A binder at this site on a CopG family transcriptional regulator from Chloroflexota must accommodate a mixed surface, where acidic side chains lie close to aromatic and aliphatic ones. Burying a carboxylate without a partner is costly, while nonpolar groups need a close fit to exclude water. All structures and binding changes described here come from computational prediction, without laboratory measurement.

Target sequence: MRYARCIHNEGNEASLDVGSIYKVLRTTETEKASGMLRVVDNEGEDYLYPDDWFEPVPEREIASMLSEPLTIYVSQLVKTEIRDRANARGISMSAVVRTWIDERLDLPAQAGQAAS

Starting nanobody, numbered sequentially along the chain: QVQLQESGGGLVQPGGSLRLSCAASGRTSSIGAMSWFRQAPGKEREFVATAKKYGGSTFYADSVQGRFTVSRDNAKNTVYLQMNSLKPEDTAVYYCAIFNQDGSGRWVQYWGQGTQVTVSS

Here is the predicted structure of the unmutated complex.
């Protein structure tokens, strides 16, 4: 399990949001046997949390979720280059950028990248 | 701080049964998983069973699957281990372990003092 959705957060409400997806790191055998999971929380640090506070999320499902906005400012030149590539491929500007971000982060290709 | 008290250990013949209990007291508002471990002489401590807080989920080591049953009473902050069909190789000190939040909200594991189980004719 590489990613998990938080389903409980009592006592850690600043660190975890119910419904949010978090990265899961390697845990020791003793920690696993004791029902704990090492998670990178809202602060960007990894800590142990109860494993029954999470449900697994397959990487394929995560890659298909286009639910979070990211707003950035770019130069006119950069925007023009992105638009030209999008037009050439018949896909959205956002889809071009998502492909680059996924490649840079070494993430699996997202389903449905065309037309959106 | 939380205190753990195991009970129910003892001497029993092969094939017999024992029921262990572990009661948590003190700061118990955020108890998570409650687990049993054991340590035989000259061996490393090994996992036996866990009762998770939600969903009634339990998990067992292969060596005890089908013979031991872990359960918990959340109102009493107590975990139980029903041990049936006991074998000489089950002889060990049995430890209760829990995860609980400390004063800063971090999950920390707490251990009991252990209770001796001896299976011998």
């Amino acid at each position: 399990m590489r990613y998990a959705r938080c389903i409980h957060n009592e006592g850690n409400e600043a660190s975890l949001d119910v419904g949010s997806i978090y990265k899961v790191l390697r845990t020791t055998e003793t920690e696993k046997a004791s029902g704990m999971l090492r998670v990178v929380d809202n602060e960007g640090e990894d800590y142990l949390y109860p494993d029954d506070w999470f449900e697994p999320v397959p990487e394929r499902e995560i890659a298909s979720m286009l639910s979070e906005p990211l707003t950035i400012y770019v130069s006119q030149l950069v925007k023009t280059e992105i638009r030209d590539r999008a037009n050439a491929r018949g896909i959205s500007m956002s889809a071009v950028v998502r492909t680059w971000i996924d490649e840079r982060l070494d993430l699996p290709a997202q389903a449905g990248q065309a037309a959106s | 701080q939380v205190q753990l008290q195991e009970s129910g250990g003892g001497l029993v013949q092969p094939g017999g049964s024992l029921r262990l209990s572990c009661a948590a007291s003190g700061r118990t508002s955020s108890i998570g998983a409650m687990s049993w471990f054991r340590q035989a002489p000259g061996k490393e401590r090994e996992f036996v069973a866990t009762a998770k807080k939600y969903g009634g989920s339990t998990f067992y080591a292969d060596s005890v699957q089908g013979r031991f049953t872990v359960s918990r009473d959340n109102a009493k902050n107590t975990v139980y281990l029903q041990m049936n069909s006991l074998k000489p190789e089950d002889t060990a000190v049995y430890y209760c372990a829990i995860f609980n939040q400390d004063g800063s909200g971090r999950w920390v594991q707490y251990w009991g003092q252990g209770t001796q189980v001896t299976v011998s004719s």

Mutations always refer to the nanobody. Each mutant is built from and compared with the working design, the best sequence up to that point.

## Mutant 1: G32Y, Y54M

G32Y in CDR1 with Y54M in CDR2 gives a better predicted binder. The glycine had no steady contact, whereas Y32 lies against target G35, M36 and P50 and hydrogen-bonds to D51 and D52. M54 gives up the tyrosine's contacts with target H8, D52 and W53, while binder K52 gains a salt bridge to D52. The new CDR1 contacts plausibly outweigh the loss, and both mutations enter the working design.

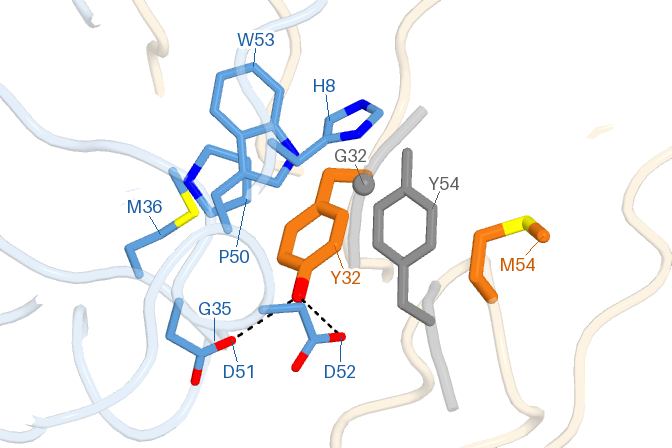
G32Y and Y54M near target H8, P50, D51, D52 and W53, with old side chains gray, new ones orange and target residues blue. Each close-up shows one of several predicted models, with close polar atoms joined by dashes; the text goes by what most predictions agree on, which may be fewer bonds.

## Mutant 2: Y32R, R106H

For Y32R with R106H in CDR3, the predicted effect is negative. R32 forms a salt bridge with target D52 but covers less surface, and binder K52 loses its own bridge to that residue. H106 still meets target Y47, yet this shorter, mostly neutral side chain drops the salt bridges to D41 and E43 and the hydrogen bond to Y49.

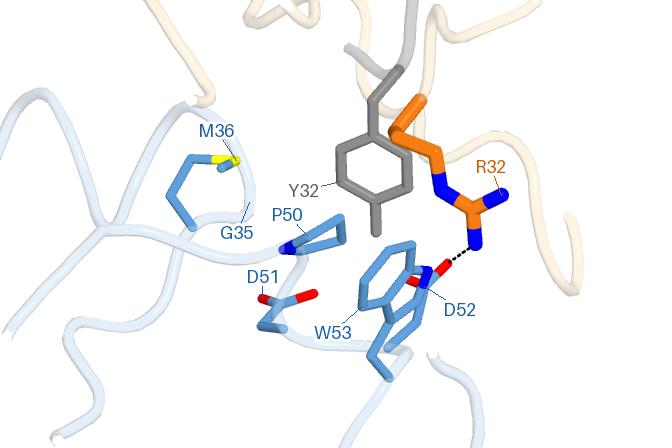
Y32R beside target M36, P50, D51 and D52.

## Mutant 3: K52R, F99Y, Q101K

Combining K52R in CDR2 with F99Y and Q101K in CDR3 yields a poorer predicted binder. R52 pairs with target D51 but no longer D52. K101 trades a hydrogen bond to target N12 for one to the G11 backbone. Y99 preserves the contacts with target S34, M36 and L48, so the altered polar pairings are the likelier cause.

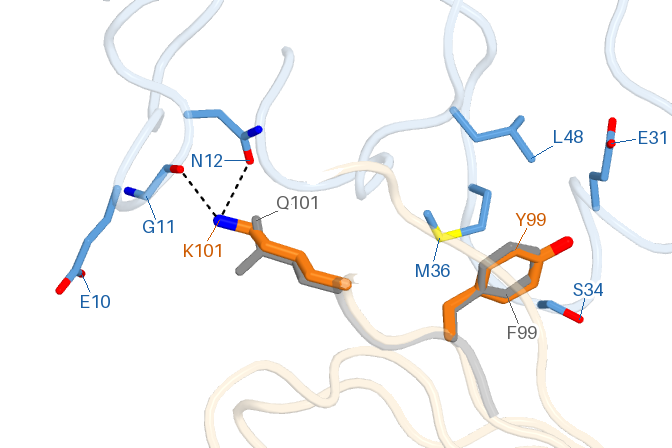
F99Y and Q101K with target G11, N12, S34, M36 and L48.

## Mutant 4: G55R, F99Y

The predicted effect of G55R in CDR2 with F99Y is positive. Where glycine made no lasting contact, R55 forms a salt bridge with target D52. Y99 touches the same residues as the phenylalanine, which suggests, without proving, that the added charge is responsible. Both mutations are carried forward.

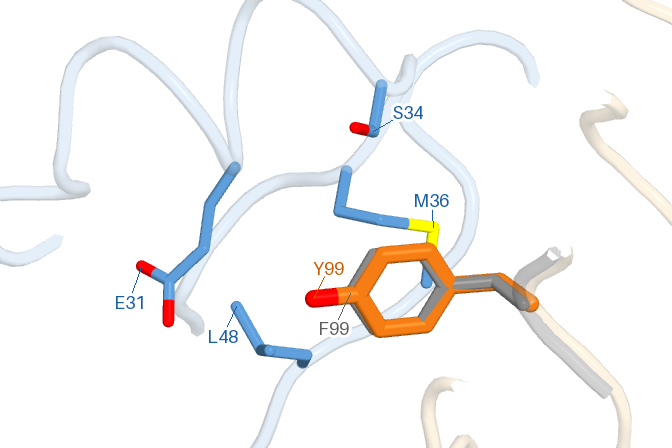
F99Y next to target E31, S34, M36 and L48.

## Mutant 5: A33N, Q101R, W107F

A33N in CDR1 with Q101R and W107F in CDR3 makes a better predicted binder. The alanine only grazed target S34, but the N33 amide hydrogen-bonds to the backbone of S34 and G35. R101 keeps the bond to target N12 and extends past G11 to the E10 backbone. F107 retains target M36, Y49, P50 and W53 while giving up N12 and L48. Binder Y32 also moves from target G35, M36 and D51 toward W53. The individual contributions cannot be separated, and all three mutations join the working design.

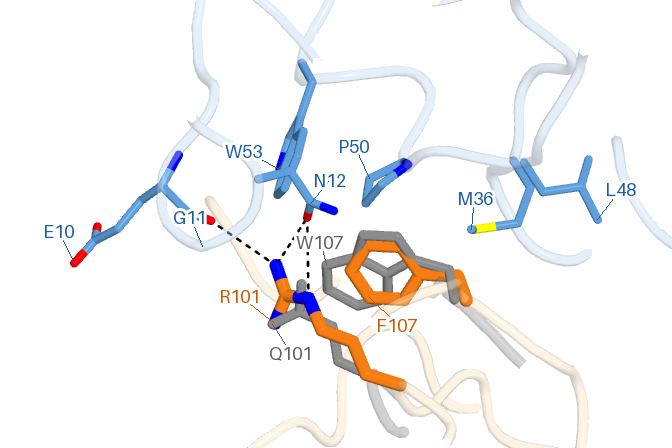
W107F and Q101R among target E10, G11, N12, M36, P50 and W53.

## Mutant 6: K52Y, R106G, F107L

Together, K52Y, R106G and F107L have a negative predicted effect. Y52 replaces the salt bridge to target D51 with a hydrogen bond, and G106 has no side chain to pair with D41 and E43. L107 reaches only target M36, suggesting that leucine cannot cover the patch as a flat ring does.

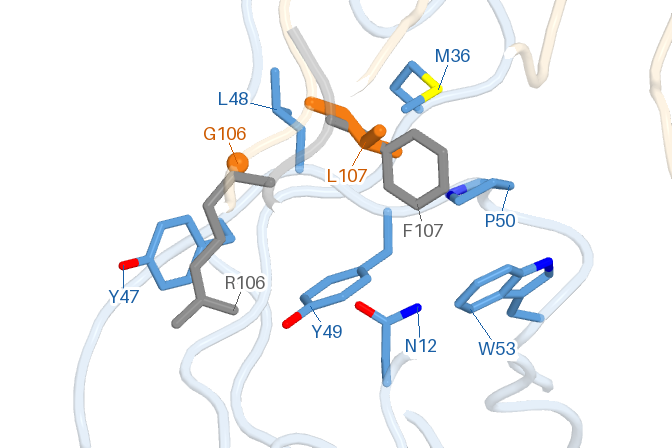
F107L and R106G near target M36, Y47, Y49, P50 and W53.

## Mutant 7: S35H, R55K, G105F

The mutant carrying S35H in CDR1, R55K and G105F in CDR3 is a poorer predicted binder. H35 rests against target S34, while binder Q109 loses its hydrogen bond there, possibly through crowding. K55 has no steady contact, though R55 was by now only brushing target D52. F105 keeps the backbone bond to target N12 and adds no contact through its ring.

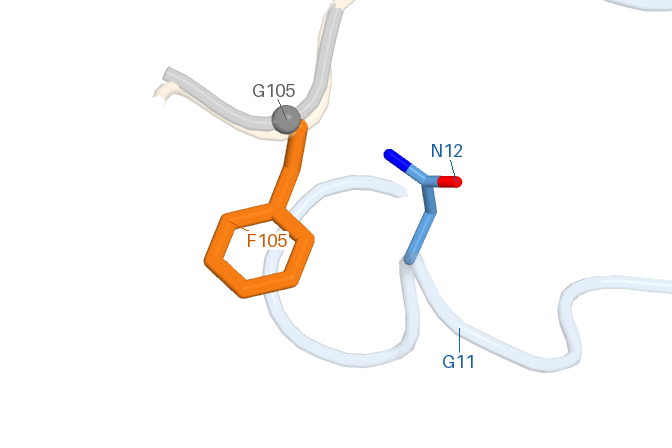
G105F beside target G11 and N12.

## Mutant 8: Y99W, F107V

With Y99W and F107V, the predicted effect is strongly negative. W99 keeps the tyrosine's contacts and adds target E31. The small V107, however, only skims target M36 and L48 and leaves Y49, P50 and W53. Uncovering this nonpolar patch probably costs more than the larger ring at 99 can recover.

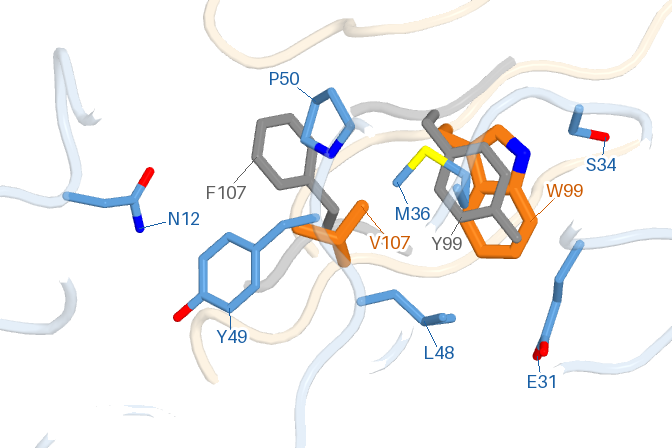
Y99W and F107V with target E31, S34, M36, Y49 and P50.

## Mutant 9: F107W, Q109L

F107W with Q109L in CDR3 has an essentially neutral predicted effect. Tryptophan regains target L48 and the hydrogen bond to N12, while L109 forfeits the bond to S34 and only grazes T30. The changes may offset each other, or both may matter little. The working design stays as it is.

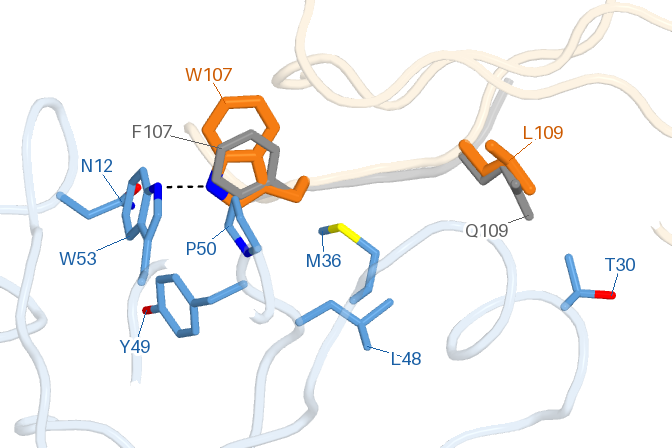
F107W and Q109L near target N12, T30, M36, L48 and W53.

## Mutant 10: T50D, R106I

T50D in CDR2 with R106I produces a much poorer predicted binder. No reliable bound arrangement emerges, so the new contacts are unknown. T50 had hydrogen-bonded to the target A33 backbone and touched S34, a snug setting that may disfavor a carboxylate. Isoleucine cannot replace the arginine's salt bridges.

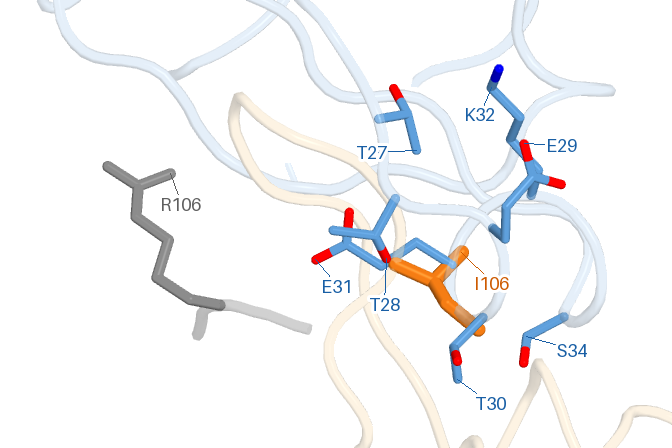
R106I laid onto the working design's pose, with target residues T27 to K32 and S34.

## Mutant 11: Y99A, R106P, F107Y

The combination of Y99A, R106P and F107Y has a large negative predicted effect. A99 keeps only target M36, and P106 touches Y47 without engaging D41 or E43. Y107 holds most of the nonpolar patch, exchanging target Y49 for L48, so the losses at 99 and 106 seem more important.

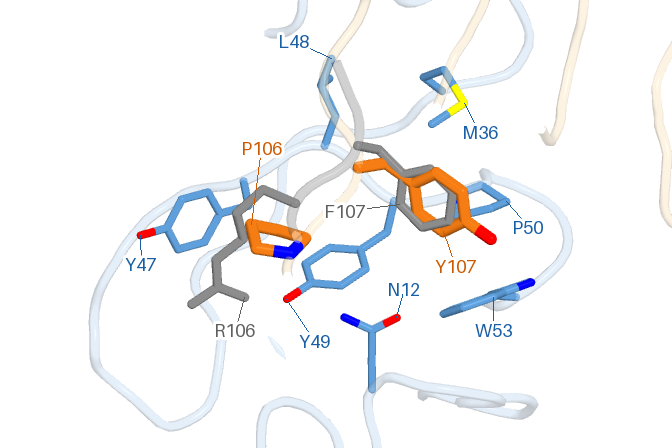
F107Y and R106P among target M36, Y47, L48, P50 and W53.

## Mutant 12: T50S, R106K

T50S with R106K is a far poorer predicted binder. Although both mutations are conservative, S50 loses the bond to the target A33 backbone and the contact with S34, and K106 meets Y47 without bridging to D41 or E43. Positive charge alone appears insufficient at 106, where arginine's broad guanidinium group can span both carboxylates, though T50S may share responsibility.

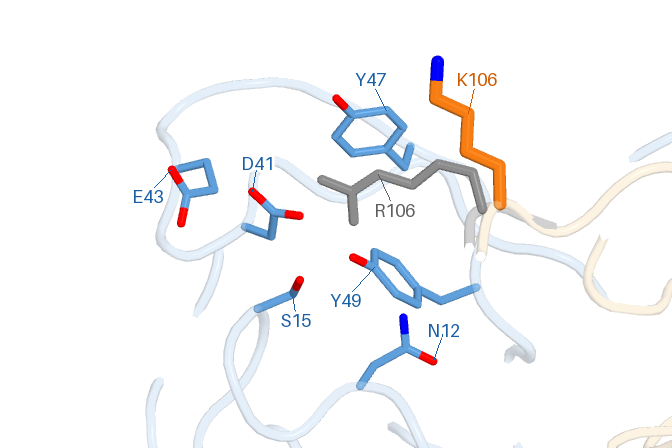
R106K near target D41, E43, Y47 and Y49.

## Mutant 13: S35R, Y99G, F107Y

For S35R, Y99G and F107Y, the predicted effect is sharply negative. The complex cannot be modelled with confidence. Plausibly, glycine leaves a gap over target S34, M36 and L48, while arginine is too bulky for a position where serine lay close to target A33 and S34.

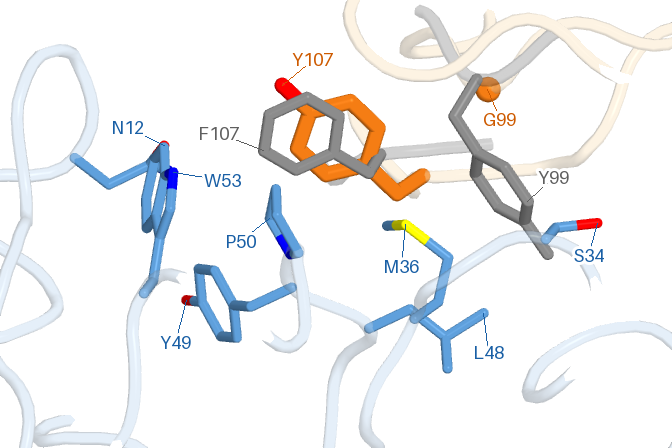
F107Y and Y99G superimposed on the working design's pose, near target S34, M36, L48 and W53.

## Mutant 14: Y99L, R106S

Pairing Y99L with R106S gives a much poorer predicted binder. L99 touches target M36 and P50 but leaves S34 and L48, and binder F107 loses M36, hinting that the two rings support each other. S106 hardly reaches target Y47 and makes no salt bridge.

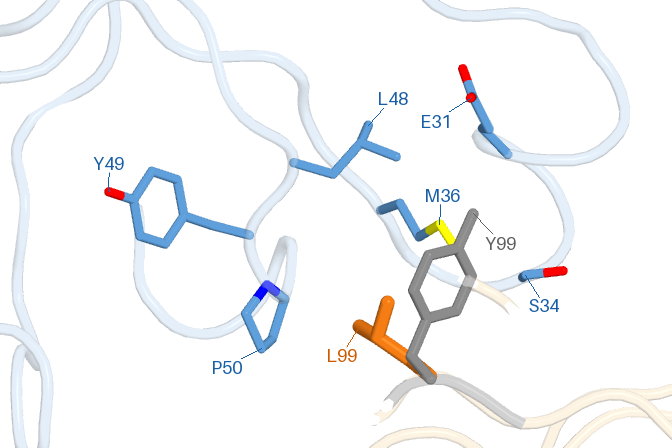
Y99L beside target S34, M36, L48 and P50.

## Mutant 15: Y32R, R101D

The predicted effect of Y32R with R101D is strongly negative. The nanobody shifts, and R32 sits at target E45, D46 and Y47, away from the tyrosine's site at P50 and W53. D101 loses the hold on target E10, G11 and N12, perhaps because it is short and repelled by the acidic surface.

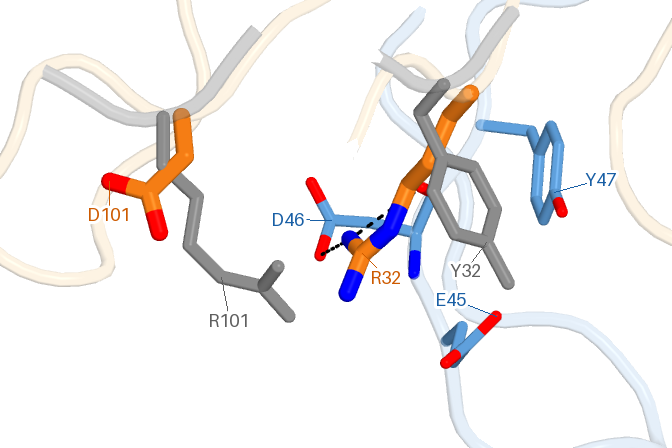
Y32R and R101D with the previous binder laid onto the new pose, showing target E45, D46 and Y47.

## Mutant 16: K52Y, R101Y

K52Y and R101Y together make a far poorer predicted binder. Y52 touches target G35 but loses the salt bridge to D51. Y101 still hydrogen-bonds to target N12, without reaching E10 or G11. Removing two positive charges facing an acidic target may add to the penalty.

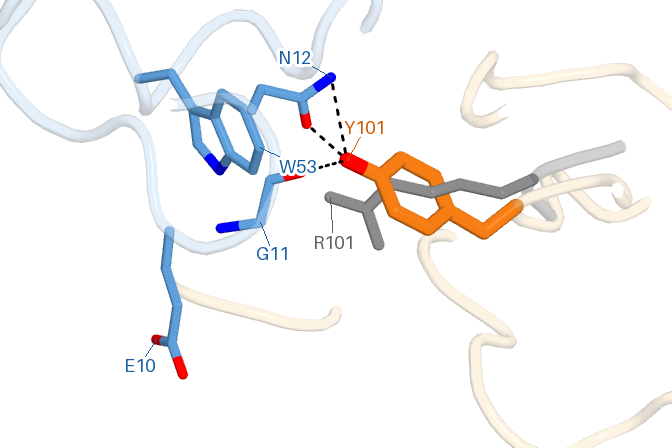
R101Y near target E10, G11, N12 and W53.

## Mutant 17: Y32Q, Y99S

Y32Q with Y99S has a negative predicted effect. Q32 keeps target P50 but releases W53, and S99 retains only M36. Binder F37, F107 and Q109 pick up contacts with target A33, L48 and E31, respectively, which may partly cushion the loss of both rings.

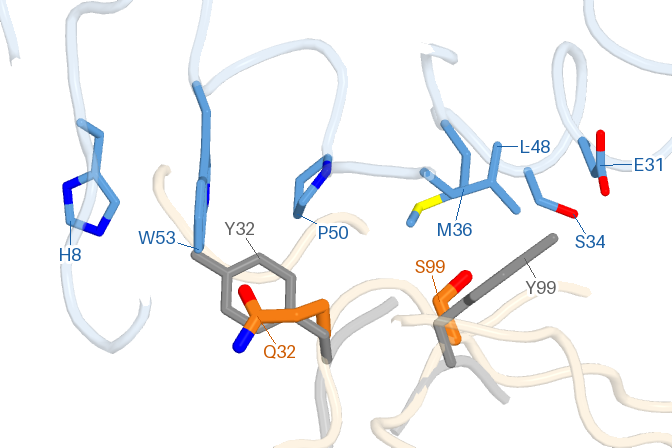
Y32Q and Y99S with target S34, M36, L48, P50 and W53.

## Mutant 18: N33G, R106L

N33G with R106L results in a much poorer predicted binder. Its placement on the target is uncertain. Glycine lacks the amide that bonded to the target S34 and G35 backbone, and leucine offers no charge to D41 and E43.

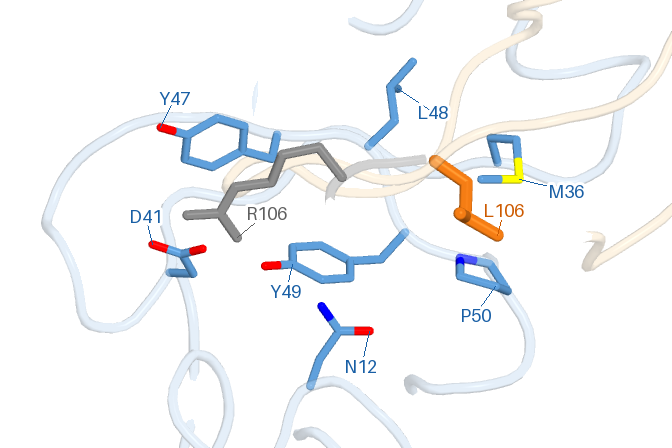
R106L overlaid on the working design's pose, near target D41, Y47, L48 and Y49.

## What the predictions favor

Mutant 5 is the best design overall, a far better predicted binder than the starting nanobody, with a confidently modelled interface. It carries G32Y, A33N, Y54M, G55R, F99Y, Q101R and W107F.

Final sequence: QVQLQESGGGLVQPGGSLRLSCAASGRTSSIYNMSWFRQAPGKEREFVATAKKMRGSTFYADSVQGRFTVSRDNAKNTVYLQMNSLKPEDTAVYYCAIYNRDGSGRFVQYWGQGTQVTVSS

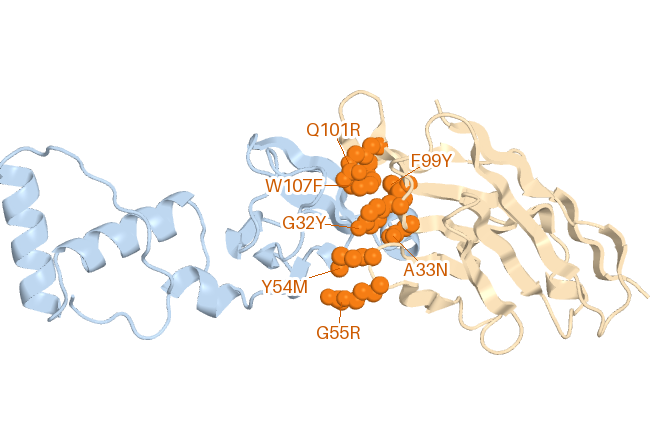
The final complex, with the target pale blue, the binder pale orange and side chains that differ from the start as orange spheres.

The predictions favor an aromatic center ringed by basic and hydrogen-bonding side chains, although every mutant combines mutations, so single-position preferences are inferences. At the center, binder Y99 covers target S34, M36 and L48, F107 covers M36, Y49, P50 and W53, and Y32 meets P50 and W53. Phenylalanine at 99 and tryptophan at 107 also appear workable.

Around this center, binder R106 pairs with target D41 and E43, and every mutant that replaces it is a poorer predicted binder, even with lysine. Binder K52 pairs with target D51, and R101 follows the E10 to N12 loop. Binder N33 and T50 supply compact hydrogen-bonding groups to the target backbone from A33 to G35.

The predictions argue against small or aliphatic residues in place of the central rings, bulky residues at binder position 35, acidic residues at 50 or 101, and removal of the positive charges at 52, 101 and 106.